Fitting a nanobody to an NTF2-like protein from Ulvibacterium

The target is a nuclear transport factor 2 family protein from the bacterium Ulvibacterium, possibly one domain of it. Proteins of this family share a compact fold in which helices lie against a curved sheet.

Target sequence: MKNNNLVVFLYFLCTVGCTFCNAQDPDDKSLIETIITECYLEPLYLNGNLDKIKEGFHKEFTMYVLYKGEFYATSRAKWIENIKATRSRNLPQKNYSWQFKIIDHEGQTAVVKLCINEEGNLKYIDYLTLYKFQDGWKVITKQFSMF

The binder is a nanobody, a single antibody domain that reaches its target mostly through three loops, CDR1, CDR2 and CDR3.

Starting nanobody: EVQLLESGGGLVQAGDSLRLSCAASGRTDSIAEMGWFRQAPGKEREFVAAILWRSGRTYYADSVKGRFTISRDNAKNTVYLQMNSLKPEDTAIYYCAAEDVMRRASGYSEDRFQYWGQGTQVTVSS

Here is the predicted structure of the unmutated complex.
């Protein structure tokens, strides 16, 4: 009974149907890294399950693009639609790798800088912002440079 | 999908003018740039002109600067290439092309200008 809050906490994490369930309470840096890896990097760059994107990205997520000085914004839904359209072309799989350069968080707010390599060469630098919601960290914005 | 339809090609004499048109249809809301390329017989396709859709900023190949003008009509999703002072070396098939910025932003696009028209012939006799 004295560990009732810990048991409830672990039970709540497991009963929320989490494939990301952790029997321990990892720090926020580890949680953020896991969400981005499993719900962004693996689905997108390792030809993984795109349904995972909805688990790690908020429904109001916005991706911003700066193209030759022109500013564009797209929703999570349109971003997923474009990924599916690209996959339907059955292009040869490329080798991707990535590094987390910055994982910085304060309270319920975070920013992440990623480097993404394609065939060993720098392809993208991402800046992601996150909030911690009741059900975990979610990505709310993405800005990036392409090389 | 986006479809591009060129028109306005033909046979003219050196010094004449032609105006090419390219109408875009389909899912065009993220088209960021449209332009023209040309391919003469036995040569590689080369860039001619492009226009950024929102700002209207233009780019030209050196060989056509001062003679060709690209413009757009956003309401009709159409770009135009006004070709003045035509020379025999301008003879080519002219292709319209479009860049969907969200296809590049998806992380899998390998090619610039994901959409192409079928081309329109321009022949300039001396």
């Amino acid at each position: 009974m004295k560990n009732n809050n810990l048991v409830v906490f672990l039970y709540f994490l497991c009963t929320v149907g989490c494939t990301f369930c952790n029997a321990q309470d990892p720090d926020d840096k580890s949680l953020i890294e896991t969400i981005i890896t499993e719900c962004y990097l693996e689905p997108l760059y390792l030809n993984g399950n795109l349904d995972k994107i909805k688990e790690g990205f908020h429904k109001e997520f916005t991706m911003y693009v700066l193209y030759k000085g022109e500013f564009y914004a797209t929703s999570r839904a349109k971003w997923i639609e474009n990924i599916k359209a690209t996959r339907s072309r059955n292009l040869p799989q490329k080798n991707y790798s990535w590094q987390f350069k910055i994982i910085d968080h304060e309270g319920q707010t975070a920013v992440v800088k990623l480097c993404i390599n394609e065939e060993g060469n720098l392809k993208y630098i991402d800046y992601l912002t996150l909030y911690k919601f009741q059900d975990g960290w979610k990505v709310i914005t993405k800005q990036f440079s392409m090389f | 999908e986006v479809q591009l339809l060129e028109s306005g090609g033909g046979l003219v004499q050196a010094g004449d003018s032609l105006r090419l048109s390219c109408a875009a249809s389909g899912r065009t809301d993220s088209i960021a740039e449209m332009g023209w390329f040309r391919q003469a017989p036995g040569k590689e396709r080369e860039f001619v002109a492009a226009i950024l859709w929102r700002s209207g900023r233009t780019y030209y190949a050196d060989s056509v600067k001062g003679r060709f003008t690209i413009s757009r009509d956003n309401a009709k999703n159409t770009v135009y290439l006004q070709m003045n002072s035509l020379k025999p070396e301008d003879t080519a098939i002219y292709y319209c092309a479009a860049e969907d910025v969200m296809r590049r932003a998806s992380g899998y696009s390998e090619d610039r200008f994901q959409y192409w028209g079928q081309g329109t012939q321009v022949t300039v006799s001396s």

Residues are numbered straight along each chain as shown, not by an antibody scheme. The structures are computed models, and whether a substitution helps, hurts or leaves binding alone is likewise a computed judgment, not a measurement.

The site combines strands and a helix. Target strand residues Val65, Tyr67, Tyr72 and Thr74 offer a largely aromatic and greasy surface, bordered by charged Lys68 and Glu70. Nearby, a helix presents Lys78, Ile83, Thr86 and Arg89. In the starting model, CDR1 and CDR2 work mainly around the charged edge, while CDR3 covers the strands and reaches the helix. Each variant below is compared with the incumbent, the best design so far.

The first variant carries S55L in CDR2 and Y115W late in CDR3. It is predicted to destabilize the complex, so the start remains the incumbent. Ser55 hydrogen-bonds to the target's Glu70 through both its backbone and its side chain; Leu55 keeps only the backbone bond and some packing. Residue 115 merely grazes Arg89 either way. A greasy side chain probably suits acidic Glu70 less well, though the two substitutions were not separated.

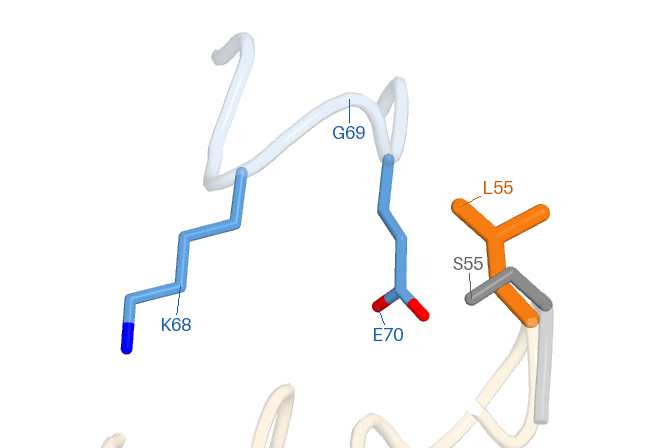
Close-up of S55L near the target's Lys68, Gly69 and Glu70, with the old side chain in gray, the new one in orange and target residues in blue. The close-ups each come from a single predicted structure, whose polar contacts are dashed; a bond that most other predictions lack is treated as absent in the text.

Next come M102Q and R103Q, neighbors in CDR3. Together they are predicted to leave the stability of the complex about unchanged, and the incumbent stays. Met102 packs against the target's Val65, Tyr72 and Thr74; Gln102 keeps only Thr74, but hydrogen-bonds to it and to Asn82. Arg103 sits near Arg89, a like charge, whereas Gln103 hydrogen-bonds to Thr86. Polar gains may roughly offset the lost greasy contact.

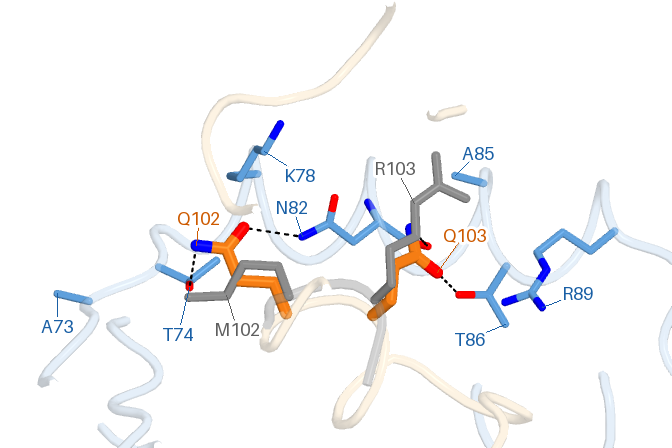
Close-up of M102Q and R103Q beside the target's Ala73, Thr74, Lys78, Asn82, Ala85, Thr86 and Arg89.

In CDR1, E33P is tested alone. The variant is predicted to destabilize the complex and is not carried forward. Glu33 forms a salt bridge with the target's Lys68 and a hydrogen bond to Tyr67. Pro33 can only pack on Tyr67. Losing a negative charge beside a lysine is the likely cost, and the few new packing contacts nearby do not make up for it in the prediction.

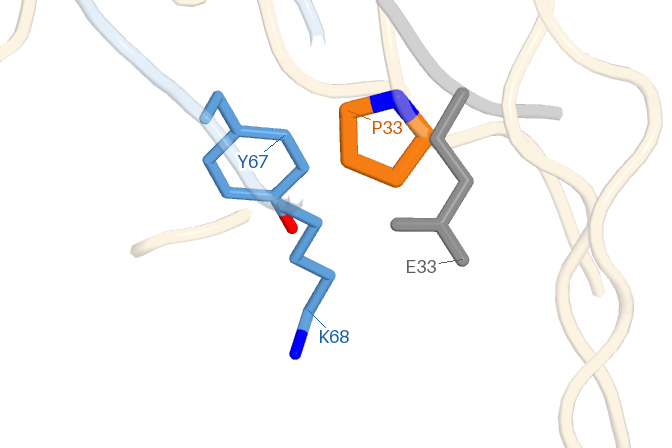
Close-up of E33P beside the target's Tyr67 and Lys68.

Two CDR2 substitutions follow, L52F and S55V. This pair is predicted to destabilize the complex strongly, leaving the incumbent in place. Leu52 packs on the target's Lys68 and Glu70, but Phe52 keeps only Lys68. Val55, like Leu55 earlier, retains the backbone hydrogen bond to Glu70 and loses the side-chain one. The weaker hold on Glu70 may explain the result, but the shares of the two substitutions are unknown.

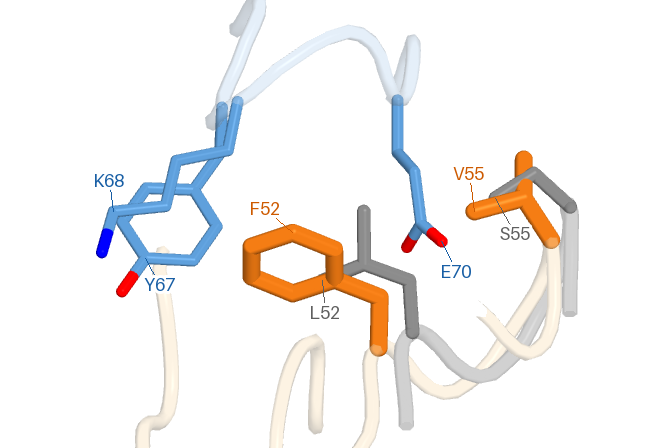
Close-up of L52F and S55V around the target's Tyr67, Lys68 and Glu70.

V101P and R103W return to CDR3. With both in place, the complex is predicted to be stabilized, and this variant becomes the incumbent. Pro101 gives up Val101's contacts with the target's Val65 and Tyr72, keeping Tyr67. Trp103 replaces an arginine that sat near Arg89 and now packs on Ala85, Thr86 and Arg89. Exchanging a like charge for a broad aromatic surface plausibly helps, although the pair was tested only together. The binder's Glu1 also gains a salt bridge with Arg89.

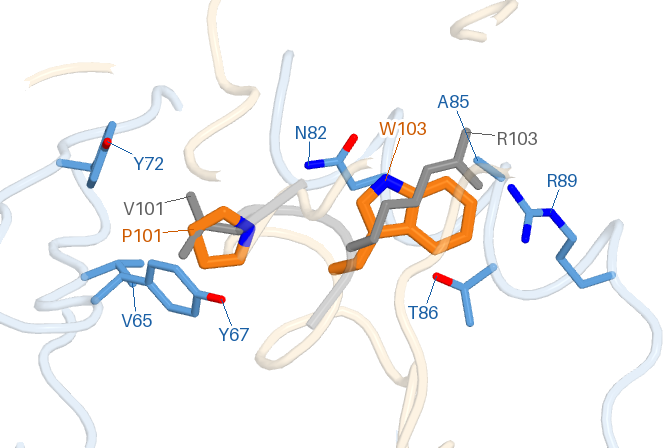
Close-up of V101P and R103W with the target's Val65, Tyr67, Tyr72, Asn82, Ala85, Thr86 and Arg89.

Y108T, also in CDR3, is a single substitution. It is predicted to destabilize the complex, so the incumbent holds. Tyr108 packs on the target's Thr86 and Leu91; the smaller Thr108 reaches only Thr86. The model also loses the salt bridge between the binder's Glu1 and Arg89. Reduced side-chain size is the simplest explanation.

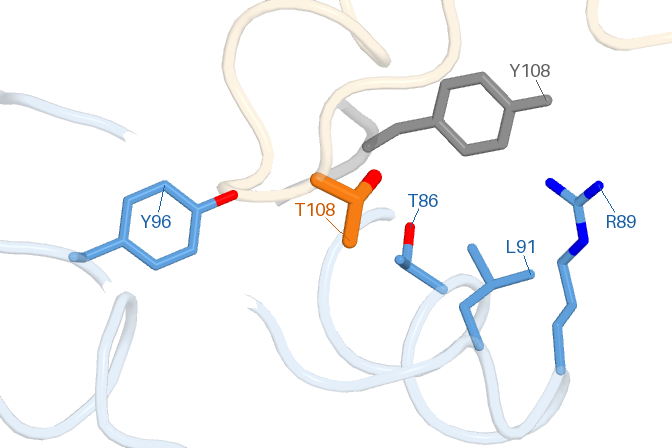
Close-up of Y108T near the target's Thr86, Arg89, Leu91 and Tyr96.

The next substitution, P101Y, puts a large aromatic where the incumbent has proline. It is predicted to stabilize the complex, and the variant becomes the new incumbent. Pro101 packs only on the target's Tyr67, while Tyr101 packs on Val65, Tyr67, Tyr72 and Thr74 and hydrogen-bonds to Thr74. Here the gain belongs to one substitution, and the larger aromatic surface probably accounts for it. Neighboring Met102 moves its packing from Val65 and Tyr72 toward Asn82.

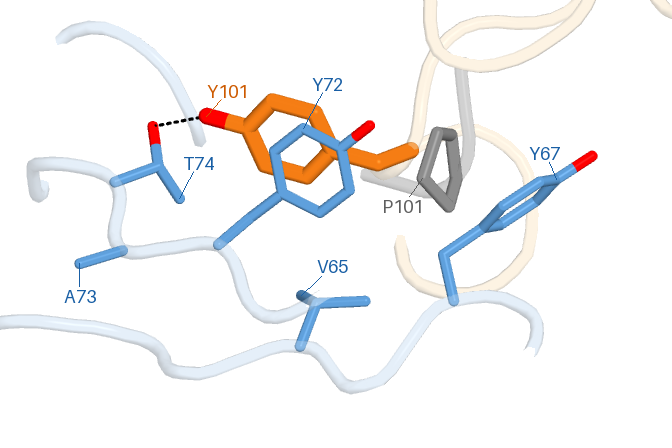
Close-up of P101Y among the target's Val65, Tyr67, Tyr72, Ala73 and Thr74.

S30F in CDR1 is paired with Y108W in CDR3. The prediction is a complex about as stable as before, and the incumbent is kept. Ser30 has no steady target contact, whereas Phe30 packs on Lys78. Trp108 keeps Tyr108's packing on Thr86 and Leu91 and adds Arg89. Tyr101, however, loses its hydrogen bond to Thr74, which may offset those gains.

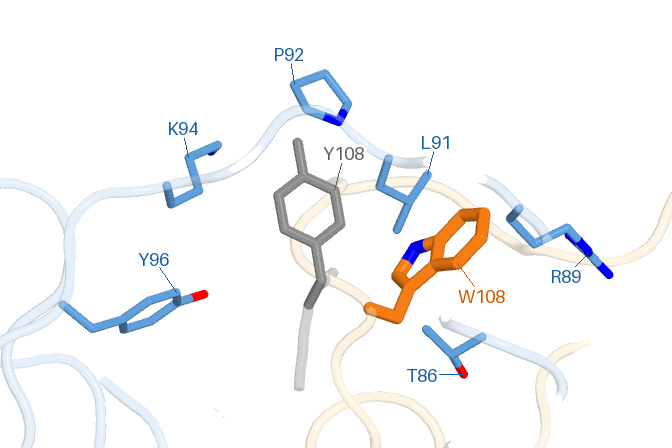
Close-up of Y108W with the target's Thr86, Arg89, Leu91, Pro92, Lys94 and Tyr96.

Four CDR3 substitutions now arrive together: Y101P, M102F, Y108W and Y115F. The combination is predicted to stabilize the complex and takes over as incumbent. Pro101 keeps packing on the target's Val65 and Tyr67 but gives up Tyr72 and Thr74. Phe102 covers both of those, along with Met63, Tyr64, Val65, Ala73 and Phe144. Trp108 again adds Arg89, and residue 115 still only grazes it. The large aromatic at 102 is a plausible contributor, but nothing here isolates its effect.

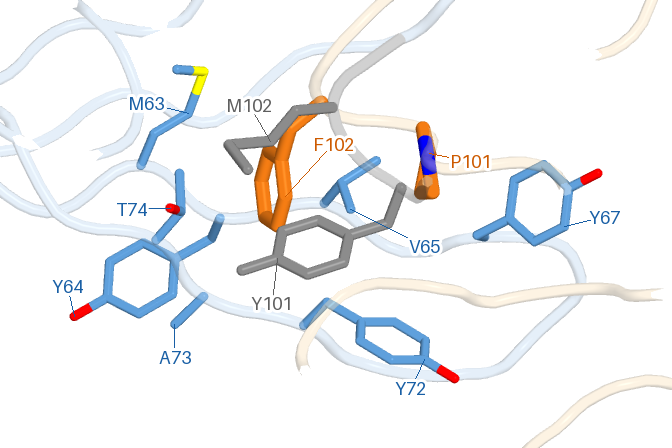
Close-up of Y101P and M102F against the target's Met63, Tyr64, Val65, Tyr67, Tyr72, Ala73 and Thr74.

Another set of four spans all three loops: I31R, Y59W, F102L and R104K. It is predicted to destabilize the complex, and the incumbent stays. Arg31 and Trp59 touch the target as lightly as their predecessors, and Lys104 keeps Arg104's packing on Met146 and backbone hydrogen bond to Tyr124. Leu102 is the visible change, packing only on Val65 and Thr74. Its smaller, non-aromatic side chain probably contributes, though the set was not taken apart.

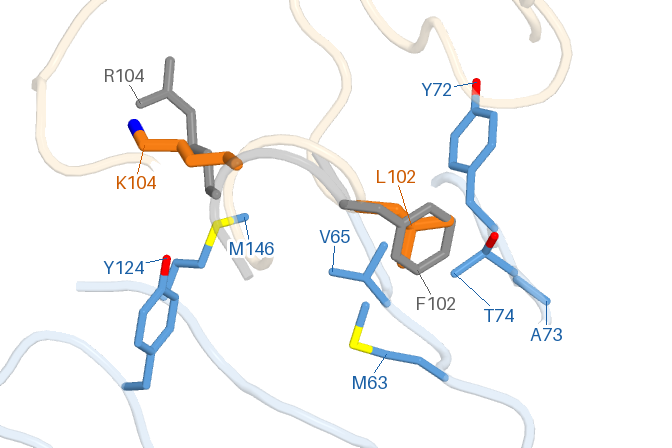
Close-up of F102L and R104K near the target's Met63, Val65, Tyr72, Ala73, Thr74, Tyr124 and Met146.

L52H, R57K, F102L and S109A come next. This variant is predicted to destabilize the complex strongly and is dropped. His52 loses Leu52's packing on the target's Lys68 and only brushes Glu70. Lys57 lacks Arg57's hydrogen bond to the backbone of Lys68. Leu102 again covers less than Phe102, while Ala109 gains packing on Met146. Several lost contacts could share the blame, and their shares cannot be told apart.

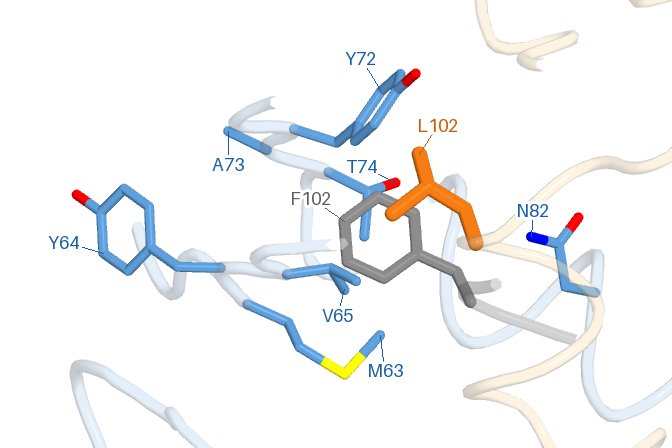
Close-up of F102L with the target's Met63, Tyr64, Val65, Tyr72, Ala73, Thr74 and Asn82.

R54F in CDR2 is combined with W103E in CDR3. Strong destabilization of the complex is predicted, and the incumbent survives. Arg54 packs on the target's Glu70 and Tyr72 and hydrogen-bonds to the backbone of Phe71; Phe54 only skims Glu70 and Tyr72. Glu103 forms a salt bridge with Arg89, but loses Trp103's packing on Asn82, Ala85, Thr86 and Arg89. One new charge pair apparently does not repay the combined losses.

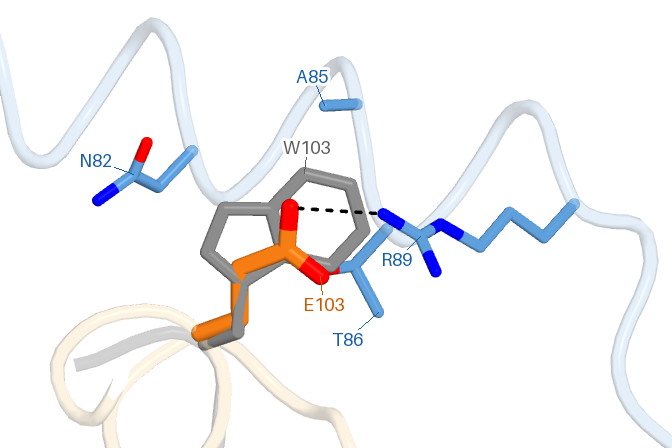
Close-up of W103E beside the target's Asn82, Ala85, Thr86 and Arg89.

The following variant has R27F and A32Y in CDR1, L52R in CDR2 and E99M in CDR3. It is predicted to destabilize the complex strongly, so it is not kept. Phe27 still packs on the target's Lys78 but loses Arg27's salt bridge with Glu81. Tyr32 adds packing on Glu70, Arg52 barely meets that residue, and Met99 stays on Tyr67. The whole pose shifts, bringing the binder's Glu1 close to Glu81, a like charge, so no single cause stands out.

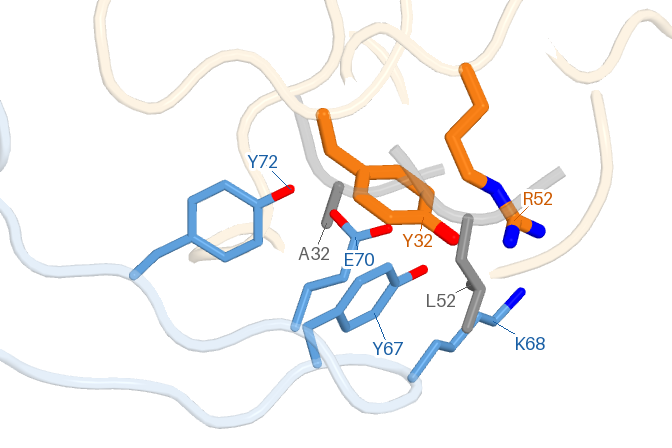
Close-up of A32Y and L52R around the target's Tyr67, Lys68, Glu70 and Tyr72.

D29P, L52E, R54K and S109P are then tried together. The complex is predicted to be strongly destabilized, and the incumbent remains. The model does not place this variant reliably, so its contacts cannot explain the result. What is at stake is clearer: Asp29's salt bridge with the target's Lys78, Leu52's packing, and Arg54's bonds and packing. Placing Glu52 near acidic Glu70 could plausibly add repulsion.

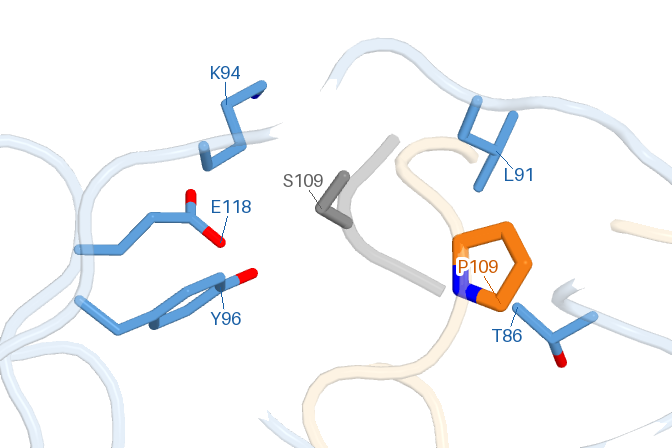
Close-up of S109P, with the variant laid onto the earlier design's pose, near the target's Thr86, Leu91, Lys94, Tyr96 and Glu118.

The last variant makes two CDR1 substitutions, D29N and A32V. It too is predicted to destabilize the complex strongly, and the incumbent stands. Asn29 has no charge to pair with the target's Lys78 and only grazes it. Val32 packs on Tyr67 and Tyr72, just as Ala32 does. The lost salt bridge is the likelier reason, but the pair leaves that unproven.

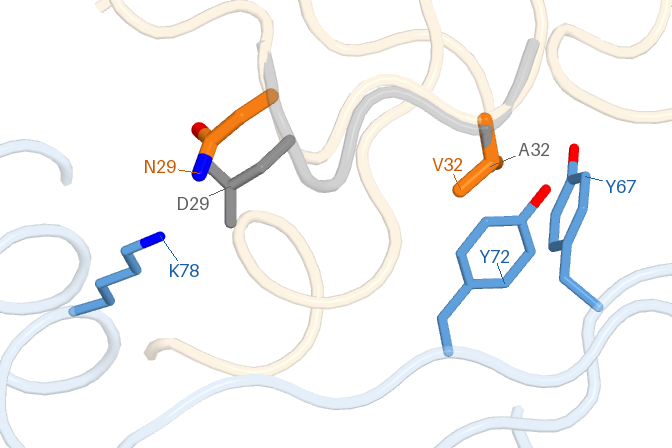
Close-up of D29N and A32V with the target's Tyr67, Tyr72 and Lys78.

The best design overall is therefore the one that brought in Phe102 and Trp108. Relative to the start it carries V101P, M102F, R103W, Y108W and Y115F, and its complex is predicted to be far more stable.

Final nanobody: EVQLLESGGGLVQAGDSLRLSCAASGRTDSIAEMGWFRQAPGKEREFVAAILWRSGRTYYADSVKGRFTISRDNAKNTVYLQMNSLKPEDTAIYYCAAEDPFWRASGWSEDRFQFWGQGTQVTVSS

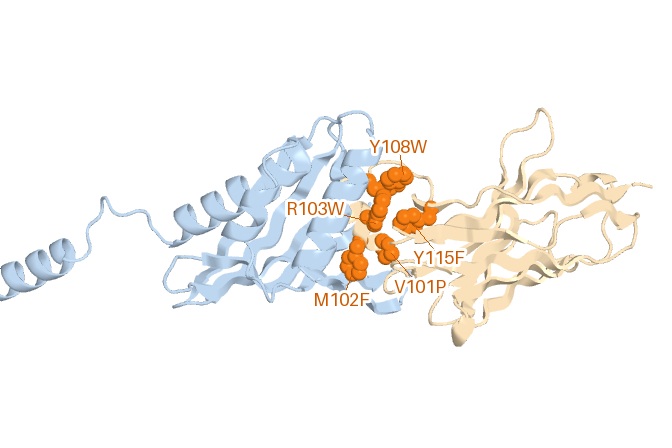
The whole final complex, with the target in pale blue, the binder in pale orange and the side chains that differ from the start as orange spheres.

What does this target want from a binder? Across its greasy strands and the neighboring helix, the predictions favor large aromatics in CDR3: Phe102 over Val65, Tyr72 and Phe144, Trp103 over Ala85, Thr86 and Arg89, and Trp108 over Thr86, Arg89 and Leu91. The evidence is clearest at 108, where shrinking tyrosine to threonine alone is unfavorable; tryptophan there appears only in combinations. Position 101 is less settled, since tyrosine beats proline in a direct swap, yet proline returns in the best combination.

Around the charged edge, the predictions favor matched polar partners. Glu33 faces Lys68, and its replacement by proline was tested alone. Asp29 facing Lys78, Ser55 bonding to Glu70, and Arg54 bonding to the backbone of Phe71 also look worth keeping, though they were changed only alongside other residues. Leu52 deserves the same caution: phenylalanine, histidine, arginine and glutamate all appear there in strongly unfavorable variants, never alone. The things to avoid, then, are removing charges that have a partner, putting greasy side chains at 55, and trimming the aromatic surface of CDR3.